A tryptophan stands out on the helical surface that this 65-residue minibinder is designed to cover, ringed by greasy side chains on one side and a run of acidic ones on the other. It belongs to the RNA polymerase sigma-70 factor from Pedobacter, one of the proteins that guide the polymerase to its promoters. Everything said here about structure and binding is computed, not measured in a laboratory.

Target sequence: MELFTDDRHAAQELKDGNVEALGYFYRLYERQLYHFLYAYCRDQDLAEEMIQCTFIKVWEKRTHLDLSKSAKNWIYTMAKNLLIDSLRQTKRQEKIWSLHPVIPEQDDSTHNQIIYADYQRMISSVLMKLPKRNQEVFDLSRGQQFSNKEIADQLNISIKAVEKHLTKTLRFLRGVLKNEQLLVFLILLNL

Starting binder: MSIVEAMRDFVKELKERVKNPELREILQRLYEMIDEVKPQELSDEVIEFLASLVFKLLKSIRRRR

Co-folded model of the target and the binder:
């Protein structure tokens, strides 16, 4: 159940520093906002990034929220302005490179893959303590993002058996990992 | 340590490992947001919301040049 049922109440609570209200606006508007930004920039990755920036900035600027006006329109305006600023910053950087051509020394994508791989190895070492079938089901579900039906078909077991394996695995992980380790684990595996 | 504190510390660690200055700035701002809200036992819904922000930034880290 949602904590709030209307935008006006949620806007008051957001302005007062209740982070639950920020969660309400995110759940309600995130998809609409994505489509709005994507229509403007036609770049899926940039639109997704601007969503994160928007809700961080909404929190930062929450005390500036005008309760007599639409919180939705305020959030949309902020998102559009952040996107415009991001596009303007990219053009400025491209102009600098064309005037003083510099080949980046490091491939940030490779460095970032090393960071991601370190966390994946940590999670894998914990998962290796499970029976192999549980590991297979978990890896297909969370590592490769197969649906339960696809997993059931690939492993020639019932969908209910897949669900049971996942439930037991998640219960085991919650029992072994400290809260902070579980959070990192869930984030890395999109759980 | 609370789940929220662990998430904050995880974001800080990501920031220190990421070299892209735009991503570092976003991670710093997310760190500050999480740090500001950490004192309370937050609902599971808020924890999932914060985790979603962190996860989507982790995707951006993987994709950025």
């Amino acid at each position: 159940m949602e904590l709030f049922t209307d935008d006006r109440h949620a806007a008051q609570e957001l302005k007062d520093g209740n982070v639950e209200a920020l969660g309400y606006f995110y759940r309600l508007y995130e998809r609409q906002l994505y489509h709005f930004l994507y229509a403007y920039c036609r770049d899926q990755d940039l639109a997704e990034e601007m969503i994160q920036c928007t809700f961080i900035k909404v929190w930062e600027k929450r005390t500036h929220l005008d309760l007599s006006k639409s919180a939705k329109n305020w959030i949309y305006t902020m998102a559009k302005n952040l996107l415009i600023d991001s596009l303007r910053q990219t053009k400025r950087q491209e102009k600098i490179w064309s005037l003083h051509p510099v080949i980046p020394e490091q491939d940030d994508s490779t460095h970032n893959q090393i960071i991601y791989a370190d966390y994946q190895r940590m999670i894998s070492s914990v998962l290796m303590k499970l029976p192999k079938r549980n590991q297979e089901v978990f890896d297909l579900s969370r590592g490769q993002q197969f649906s339960n039906k696809e997993i059931a078909d690939q492993l020639n077991i019932s969908i209910k058996a897949v669900e049971k394996h996942l439930t037991k695995t998640l219960r085991f992980l919650r029992g072994v990992l400290k809260n902070e380790q579980l959070l990192v684990f869930l984030i890395l595996l999109n759980l | 340590m609370s789940i929220v504190e662990a998430m904050r510390d995880f974001v800080k660690e990501l920031k220190e490992r990421v070299k892209n200055p735009e991503l570092r700035e976003i991670l710093q701002r997310l760190y500050e947001m999480i740090d500001e809200v950490k004192p309370q036992e937050l609902s599971d819904e808020v924890i999932e919301f914060l985790a979603s922000l962190v996860f989507k930034l982790l995707k951006s880290i993987r994709r950025r040049r």

The binder is three helices. In the starting model, helix 2 lays Leu30 and Met33 on the target's Ile56 and Trp59. Helix 3 places Phe49 and Phe55 among hydrophobic target residues, and its lysines and arginines face target acids such as Glu30, Asp45, Glu48 and Glu49. Helix 1 adds Phe10 against the target's Tyr119 and Ile187. This design is the first incumbent.

The first mutant carries leucine in place of Met33, isoleucine in place of Val46 and methionine in place of Ser60. It is predicted to bind far less strongly than the incumbent, which stays. Met33 packs against the target's Ile56 and Trp59, Val46 against its Val19 and Glu20, and Ser60 sits near its Glu49. The mutant yields no dependable model of the interface, so the fault cannot be assigned to any one substitution.

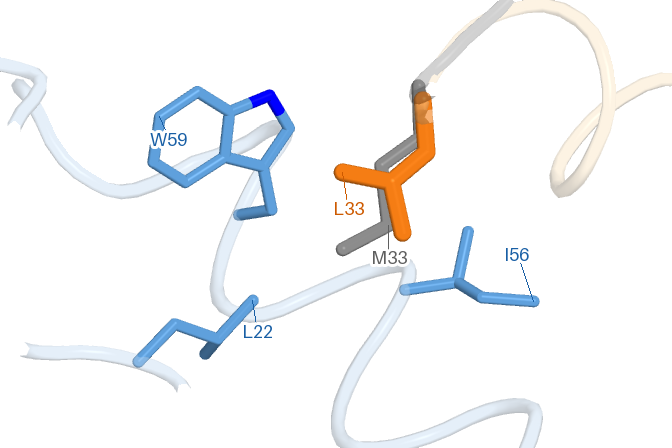
Close-up of leucine in place of Met33, laid onto the earlier design's pose, with the old side chain gray, the new one orange and the target's Leu22, Ile56 and Trp59 blue. Only one of the repeated predictions is pictured each time, with dashes for its possible hydrogen bonds; the text follows the consensus of the predictions, so the two can differ.

Next comes valine in place of Leu23, on helix 2. Scored against the incumbent, its predicted binding is judged worse, and the incumbent stays. Leu23 has no lasting contact with the target, and the mutant's pose is too uncertain to read. Perhaps the larger leucine helps hold the binder's own helices together, though the contacts cannot show it.

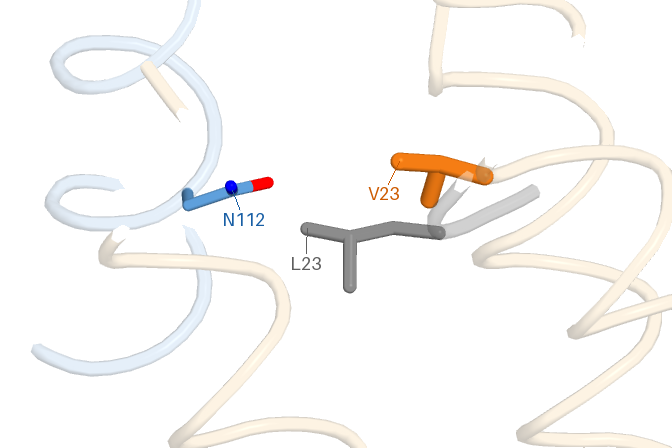
Close-up of valine in place of Leu23, with the target's Asn112.

Two helix 3 aromatics change together: histidine in place of Phe49 and leucine in place of Phe55. The pair is flagged for a large predicted loss of affinity, and the incumbent stays. Phe49 packs on the target's Leu22, Gly23 and Tyr26, and Phe55 on its Ile187 and Asn190. No trustworthy interface emerges for the mutant. Histidine is more polar than phenylalanine and may suit the first pocket poorly, but the two effects are not separated.

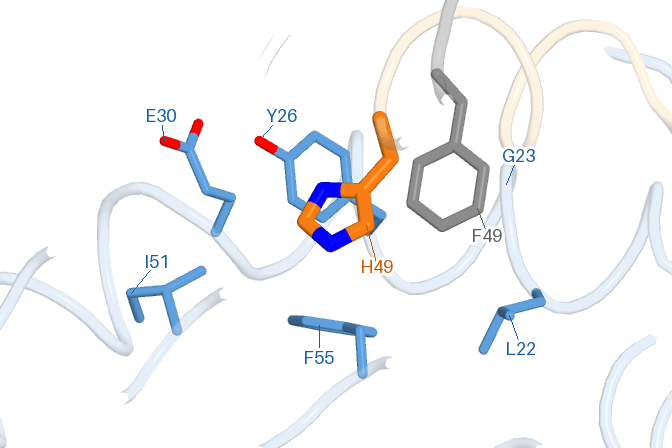
Close-up of histidine in place of Phe49, laid onto the earlier design's pose, with the target's Leu22, Gly23, Tyr26, Glu30, Ile51 and Phe55.

On helix 2, arginine replaces Ile26 and leucine replaces Met33. This mutant is predicted to bind more strongly than the incumbent and takes its place. Ile26 packs only on the target's Cys53; Arg26 keeps that contact and adds a salt bridge to Glu49 and a hydrogen bond to Gln52. Leu33 still covers Ile56 and Trp59. The new charge pairing is a likely contributor, but the substitutions arrive together, and some contacts around Trp59 are lost.

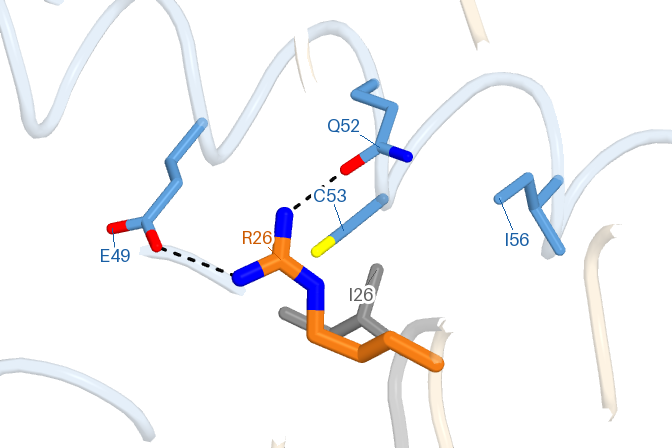
Close-up of arginine in place of Ile26, with the target's Glu49, Gln52, Cys53 and Ile56.

From this new incumbent, alanine replaces Leu33 and glycine replaces Arg63. Scored against the incumbent, the mutant's predicted binding is judged far worse, so both substitutions are dropped. Leu33 packs on the target's Ile56 and Trp59, while Arg63, on helix 3, packs on and forms a salt bridge with its Asp45. Both replacements remove most of a working side chain. That may explain the loss, but the mutant's interface is not reliably modelled, and the shares remain unknown.

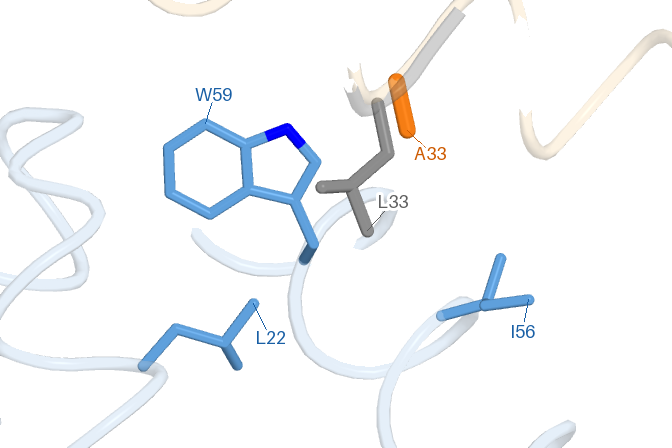
Close-up of alanine in place of Leu33, laid onto the earlier design's pose, with the target's Leu22, Ile56 and Trp59.

Two loop residues are next: serine in place of Asn20 and phenylalanine in place of Leu42. The flag is for a large predicted loss of affinity, and the incumbent holds. Both original residues touch the target only lightly, Asn20 near Asp108 and Leu42 near Val19 and Glu20. Phenylalanine's bulk could be awkward in the second loop, but without a dependable pose that is only a guess.

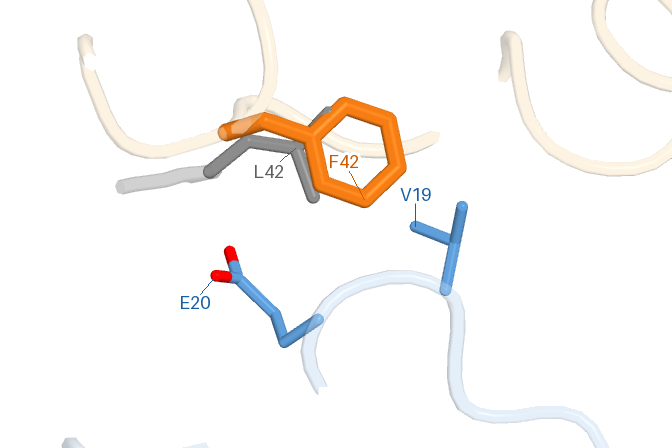
Close-up of phenylalanine in place of Leu42, with the target's Val19 and Glu20.

Helix 3 then takes tyrosine in place of Leu57 and histidine in place of Lys59. The mutant is predicted to bind far less strongly than the incumbent, which is retained. Leu57 packs on the target's Gln52, and Lys59 makes a salt bridge with its Glu48. Histidine is a less dependable positive charge than lysine, which may weaken that pairing. The mutant's own contacts are unclear, and tyrosine's part cannot be separated.

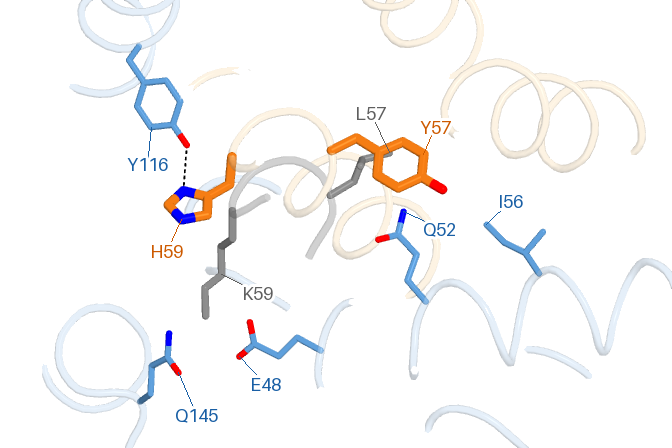
Close-up of tyrosine in place of Leu57 and histidine in place of Lys59, with the target's Glu48, Gln52, Ile56, Tyr116 and Gln145.

Another pair puts isoleucine in place of Val37, in a loop, and glutamate in place of Lys59. Its predicted binding is judged worse than the incumbent's, and it goes no further. Ile37 keeps the packing on the target's Val19. Glu59 loses the salt bridge to Glu48 and gains a hydrogen bond to Tyr116, while Lys56 loses its salt bridge to Glu30. A negative charge facing an acidic patch is a plausible cause.

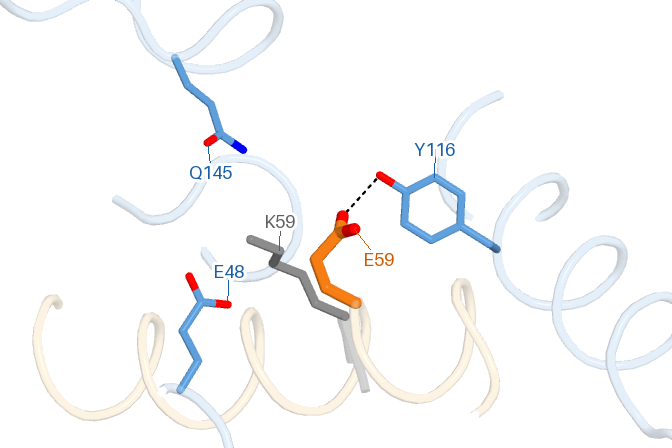
Close-up of glutamate in place of Lys59, with the target's Glu48, Tyr116 and Gln145.

Alanine now replaces Leu42 and asparagine replaces Arg65 at the binder's C-terminus. The pair is flagged for a predicted gain in affinity and becomes the incumbent. Ala42 still brushes the target's Glu20, and Asn65 comes near Ser109, Thr110 and Asn112, where Arg65 has no lasting contact. Elsewhere, Glu36 regains packing on Trp59, but Arg17 loses its salt bridge with Asp118. Such mixed changes do not really explain the gain.

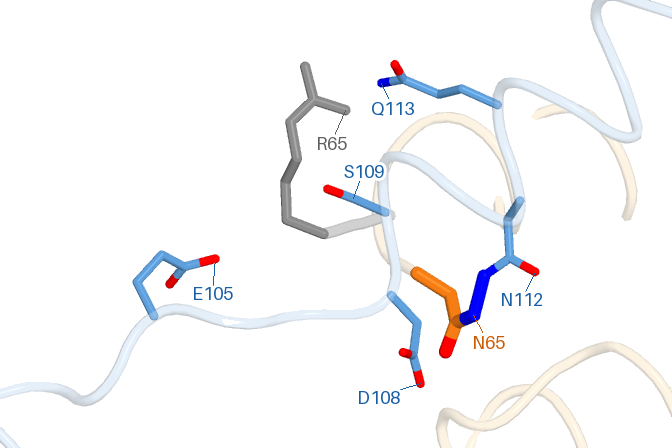
Close-up of asparagine in place of Arg65, with the target's Glu105, Asp108, Ser109, Asn112 and Gln113.

A single substitution follows on helix 2: alanine in place of Leu30. The mutant is predicted to bind far less strongly than the incumbent, which stays. Leu30 packs on the target's Ile56; Ala30 only grazes it, and Glu36 loses its packing on Trp59. The likely reason is lost hydrophobic contact, since alanine is too small to fill leucine's place.

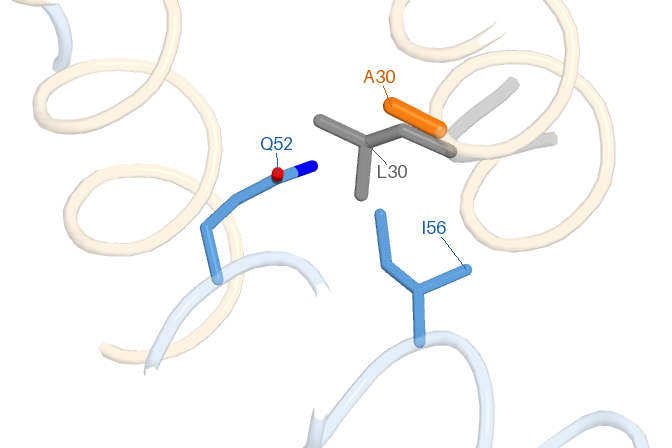
Close-up of alanine in place of Leu30, with the target's Gln52 and Ile56.

Glutamate in place of Ser60, on helix 3, is also tested alone. Scored against the incumbent, its predicted binding is judged far worse, and the serine is kept. Ser60 lies lightly beside the target's Glu49. Glu60 packs on that residue but sets like charge against like, a probable source of the penalty. Phe10 also loses its packing on Tyr119, and Arg17 its packing on Ile115.

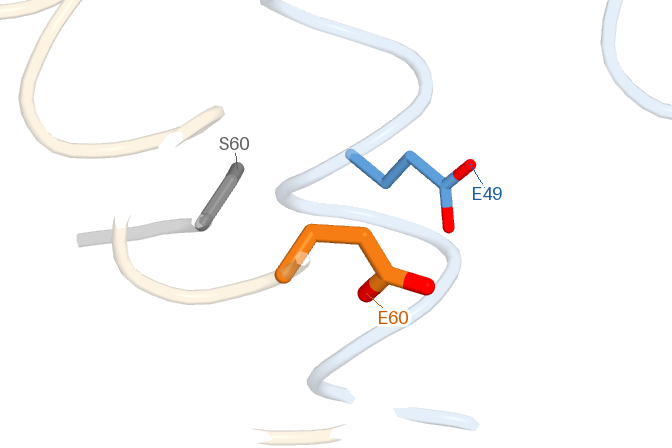
Close-up of glutamate in place of Ser60, with the target's Glu49.

Three polar positions change at once: leucine in place of Glu36, serine in place of Lys56 and arginine in place of Lys59. A large predicted loss of affinity is flagged, and the incumbent remains. Leu36 still packs on the target's Trp59 but gives up a hydrogen bond to it and a salt bridge with the target's Arg62. Ser56 keeps Gln52 but loses the salt bridge to Glu30. Arg59 preserves the one to Glu48. The lost polar partners may matter, though no single substitution can be blamed.

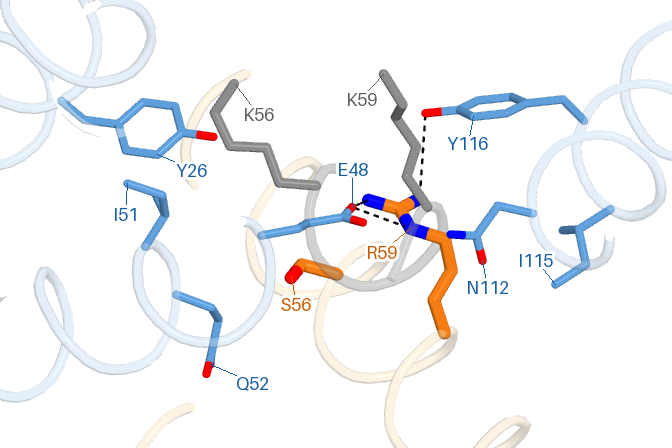
Close-up of serine in place of Lys56 and arginine in place of Lys59, with the target's Tyr26, Glu48, Ile51, Gln52, Asn112, Ile115 and Tyr116.

Phenylalanine in place of Met1 and histidine in place of Ser43 come next. The mutant is predicted to bind less strongly than the incumbent and is set aside. Residue 1 has no lasting target contact in either form. Ser43 hydrogen-bonds to the target's Glu20, partly through its own backbone; His43 keeps a hydrogen bond but loses the backbone one. The binder also shifts on the surface, possibly to accommodate the larger histidine, and several distant contacts disappear.

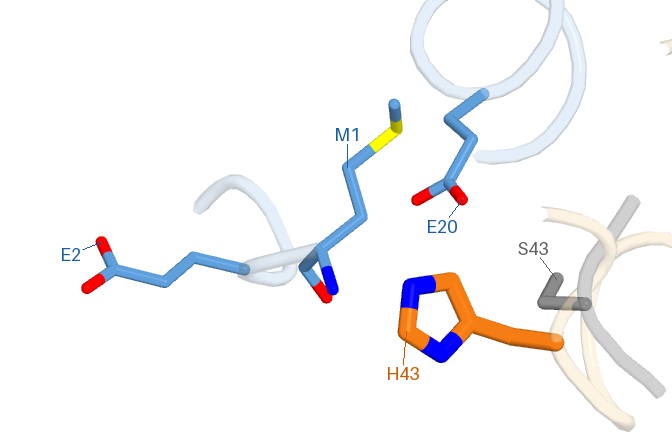
Close-up of histidine in place of Ser43, with the target's Met1, Glu2 and Glu20.

On helix 3, proline replaces Phe55, phenylalanine replaces Arg62 and asparagine replaces Arg63. Predicted binding is judged far worse than the incumbent's, so none is carried forward. Phe55 packs on the target's Leu188, Arg62 on its Tyr116, and Arg63 pairs with its Asp45. Proline tends to break helices, making it a reasonable suspect, but the pose is unreliable and the other two changes cannot be cleared.

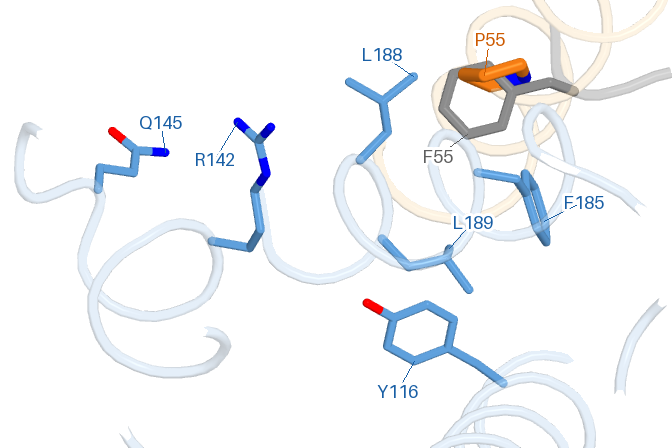
Close-up of proline in place of Phe55, with the target's Tyr116, Arg142, Gln145, Phe185, Leu188 and Leu189.

Glycine in place of Leu57, also on helix 3, is tried alone. It is flagged for a large predicted gain in affinity and becomes the new incumbent. Leu57 by now only skims the target's Gln52, and Gly57 does the same. The one listed gain is a hydrogen bond from the backbone of Leu53 to Gln52. Less bulk may ease the fit here, but that small change hardly accounts for so large an effect, especially as glycine usually loosens a helix.

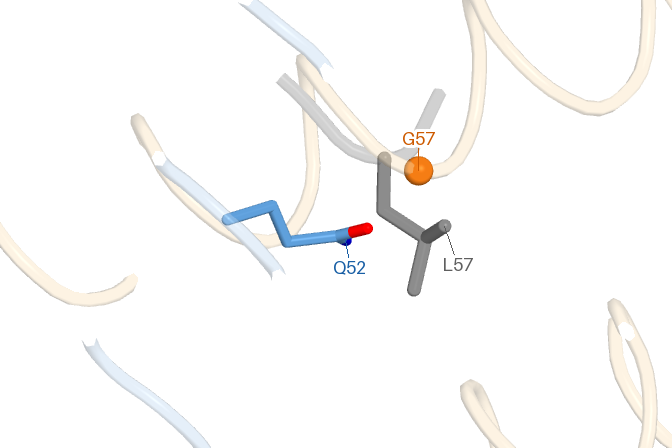
Close-up of glycine in place of Leu57, with the target's Gln52.

The next mutant has glutamate in place of Ser43 and methionine in place of Ile47. It is predicted to bind far less strongly than the incumbent, which stays. Ser43 hydrogen-bonds to the target's Glu20, and Ile47 lies close to its Arg174 and Leu186. Glutamate at 43 would bring a second negative charge towards Glu20, a plausible problem. With no reliable pose, methionine's contribution stays open.

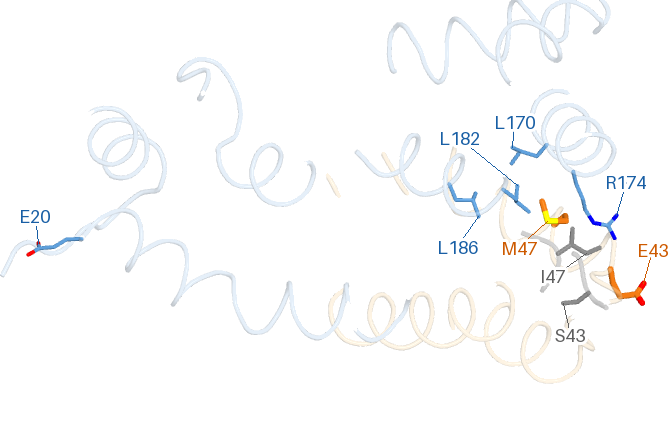
Close-up of glutamate in place of Ser43 and methionine in place of Ile47, with the target's Glu20, Leu170, Arg174, Leu182 and Leu186.

Isoleucine in place of Lys15, aspartate in place of Glu36 and threonine in place of Glu45 are combined. Scored against the incumbent, the mutant's predicted binding is judged better, and it takes over. Residue 15, on helix 1, has no lasting target contact before or after. Asp36 keeps its hydrogen bond and packing on Trp59 but loses the salt bridge to the target's Arg62. Thr45 packs on Gly23 and Arg27, where Glu45 merely sits near Arg27. That added packing may help, though the three effects are not separated.

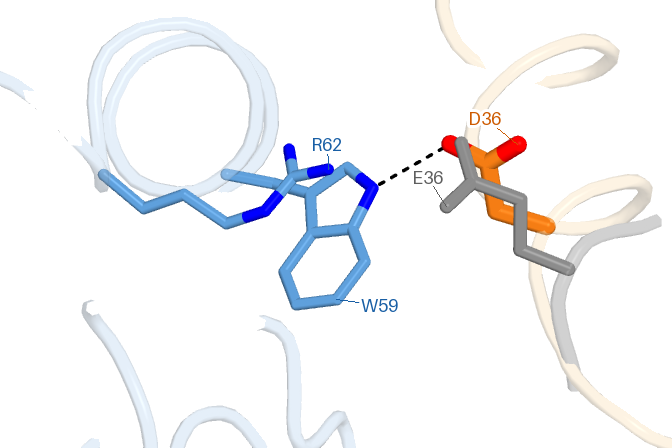
Close-up of aspartate in place of Glu36, with the target's Trp59 and Arg62.

Threonine in place of Lys56 and tyrosine in place of Arg64 make another helix 3 pair. The flag is for no real change in predicted affinity, and the incumbent is kept. Thr56 packs on the target's Glu49 and Gln52 but loses Lys56's salt bridge to Glu30. Tyr64 exchanges a salt bridge with Glu49 for a hydrogen bond and packing. The losses and gains may roughly cancel.

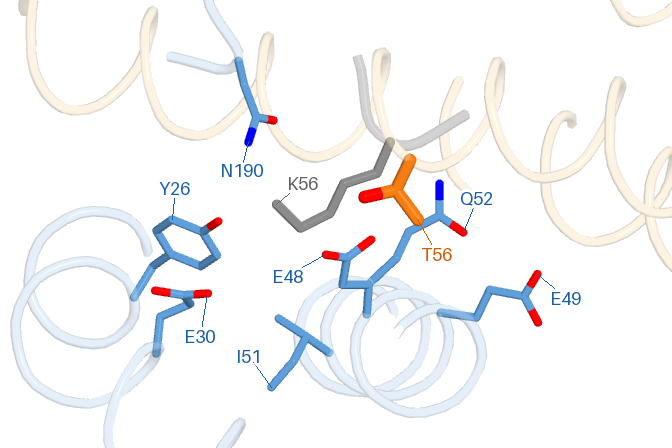
Close-up of threonine in place of Lys56 and tyrosine in place of Arg64, with the target's Tyr26, Glu30, Glu48, Glu49, Ile51, Gln52 and Asn190.

The overall best is therefore the mutant with Ile15, Asp36 and Thr45, which also carries Arg26, Leu33, Ala42, Gly57 and Asn65 from earlier rounds. It is predicted to bind far more strongly than the starting design.

Final binder: MSIVEAMRDFVKELIERVKNPELRERLQRLYELIDDVKPQEASDTVIEFLASLVFKGLKSIRRRN

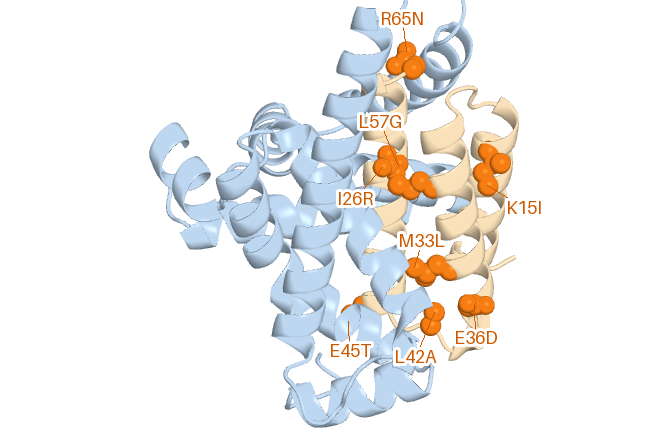
The whole final complex, with the target pale blue, the binder pale orange and the side chains that differ from the start as orange spheres.

What the predictions favor is a greasy centre with a positively charged flank. At binder positions 30 and 33, leucine suits the target's Ile56 and Trp59. Alanine at 30 is clearly costly in the model; at 33 it is suspect, having been tested only alongside another change. An acidic residue at 36 can hydrogen-bond to Trp59, and both glutamate and aspartate appear in favored designs. Phenylalanines at 49 and 55 cover the hydrophobic patches near Tyr26 and Ile187, and every mutant that replaces them fares far worse, though always in company.

Against the target's acids, the predictions favor arginine at 26 and 63 and lysine at 59. Position 56 looks more forgiving, as does 64, at least when threonine and tyrosine replace their charges together. Glutamate at 60 is best avoided, and at 59 it is doubtful. Serine at 43 suits Glu20 better than the histidine or glutamate mutants suggest, with the same caution about paired changes. Position 57 favors glycine for reasons the contacts leave largely unexplained, and small alanine is acceptable at 42. Leucine at 23 is worth keeping even though it does not touch the target.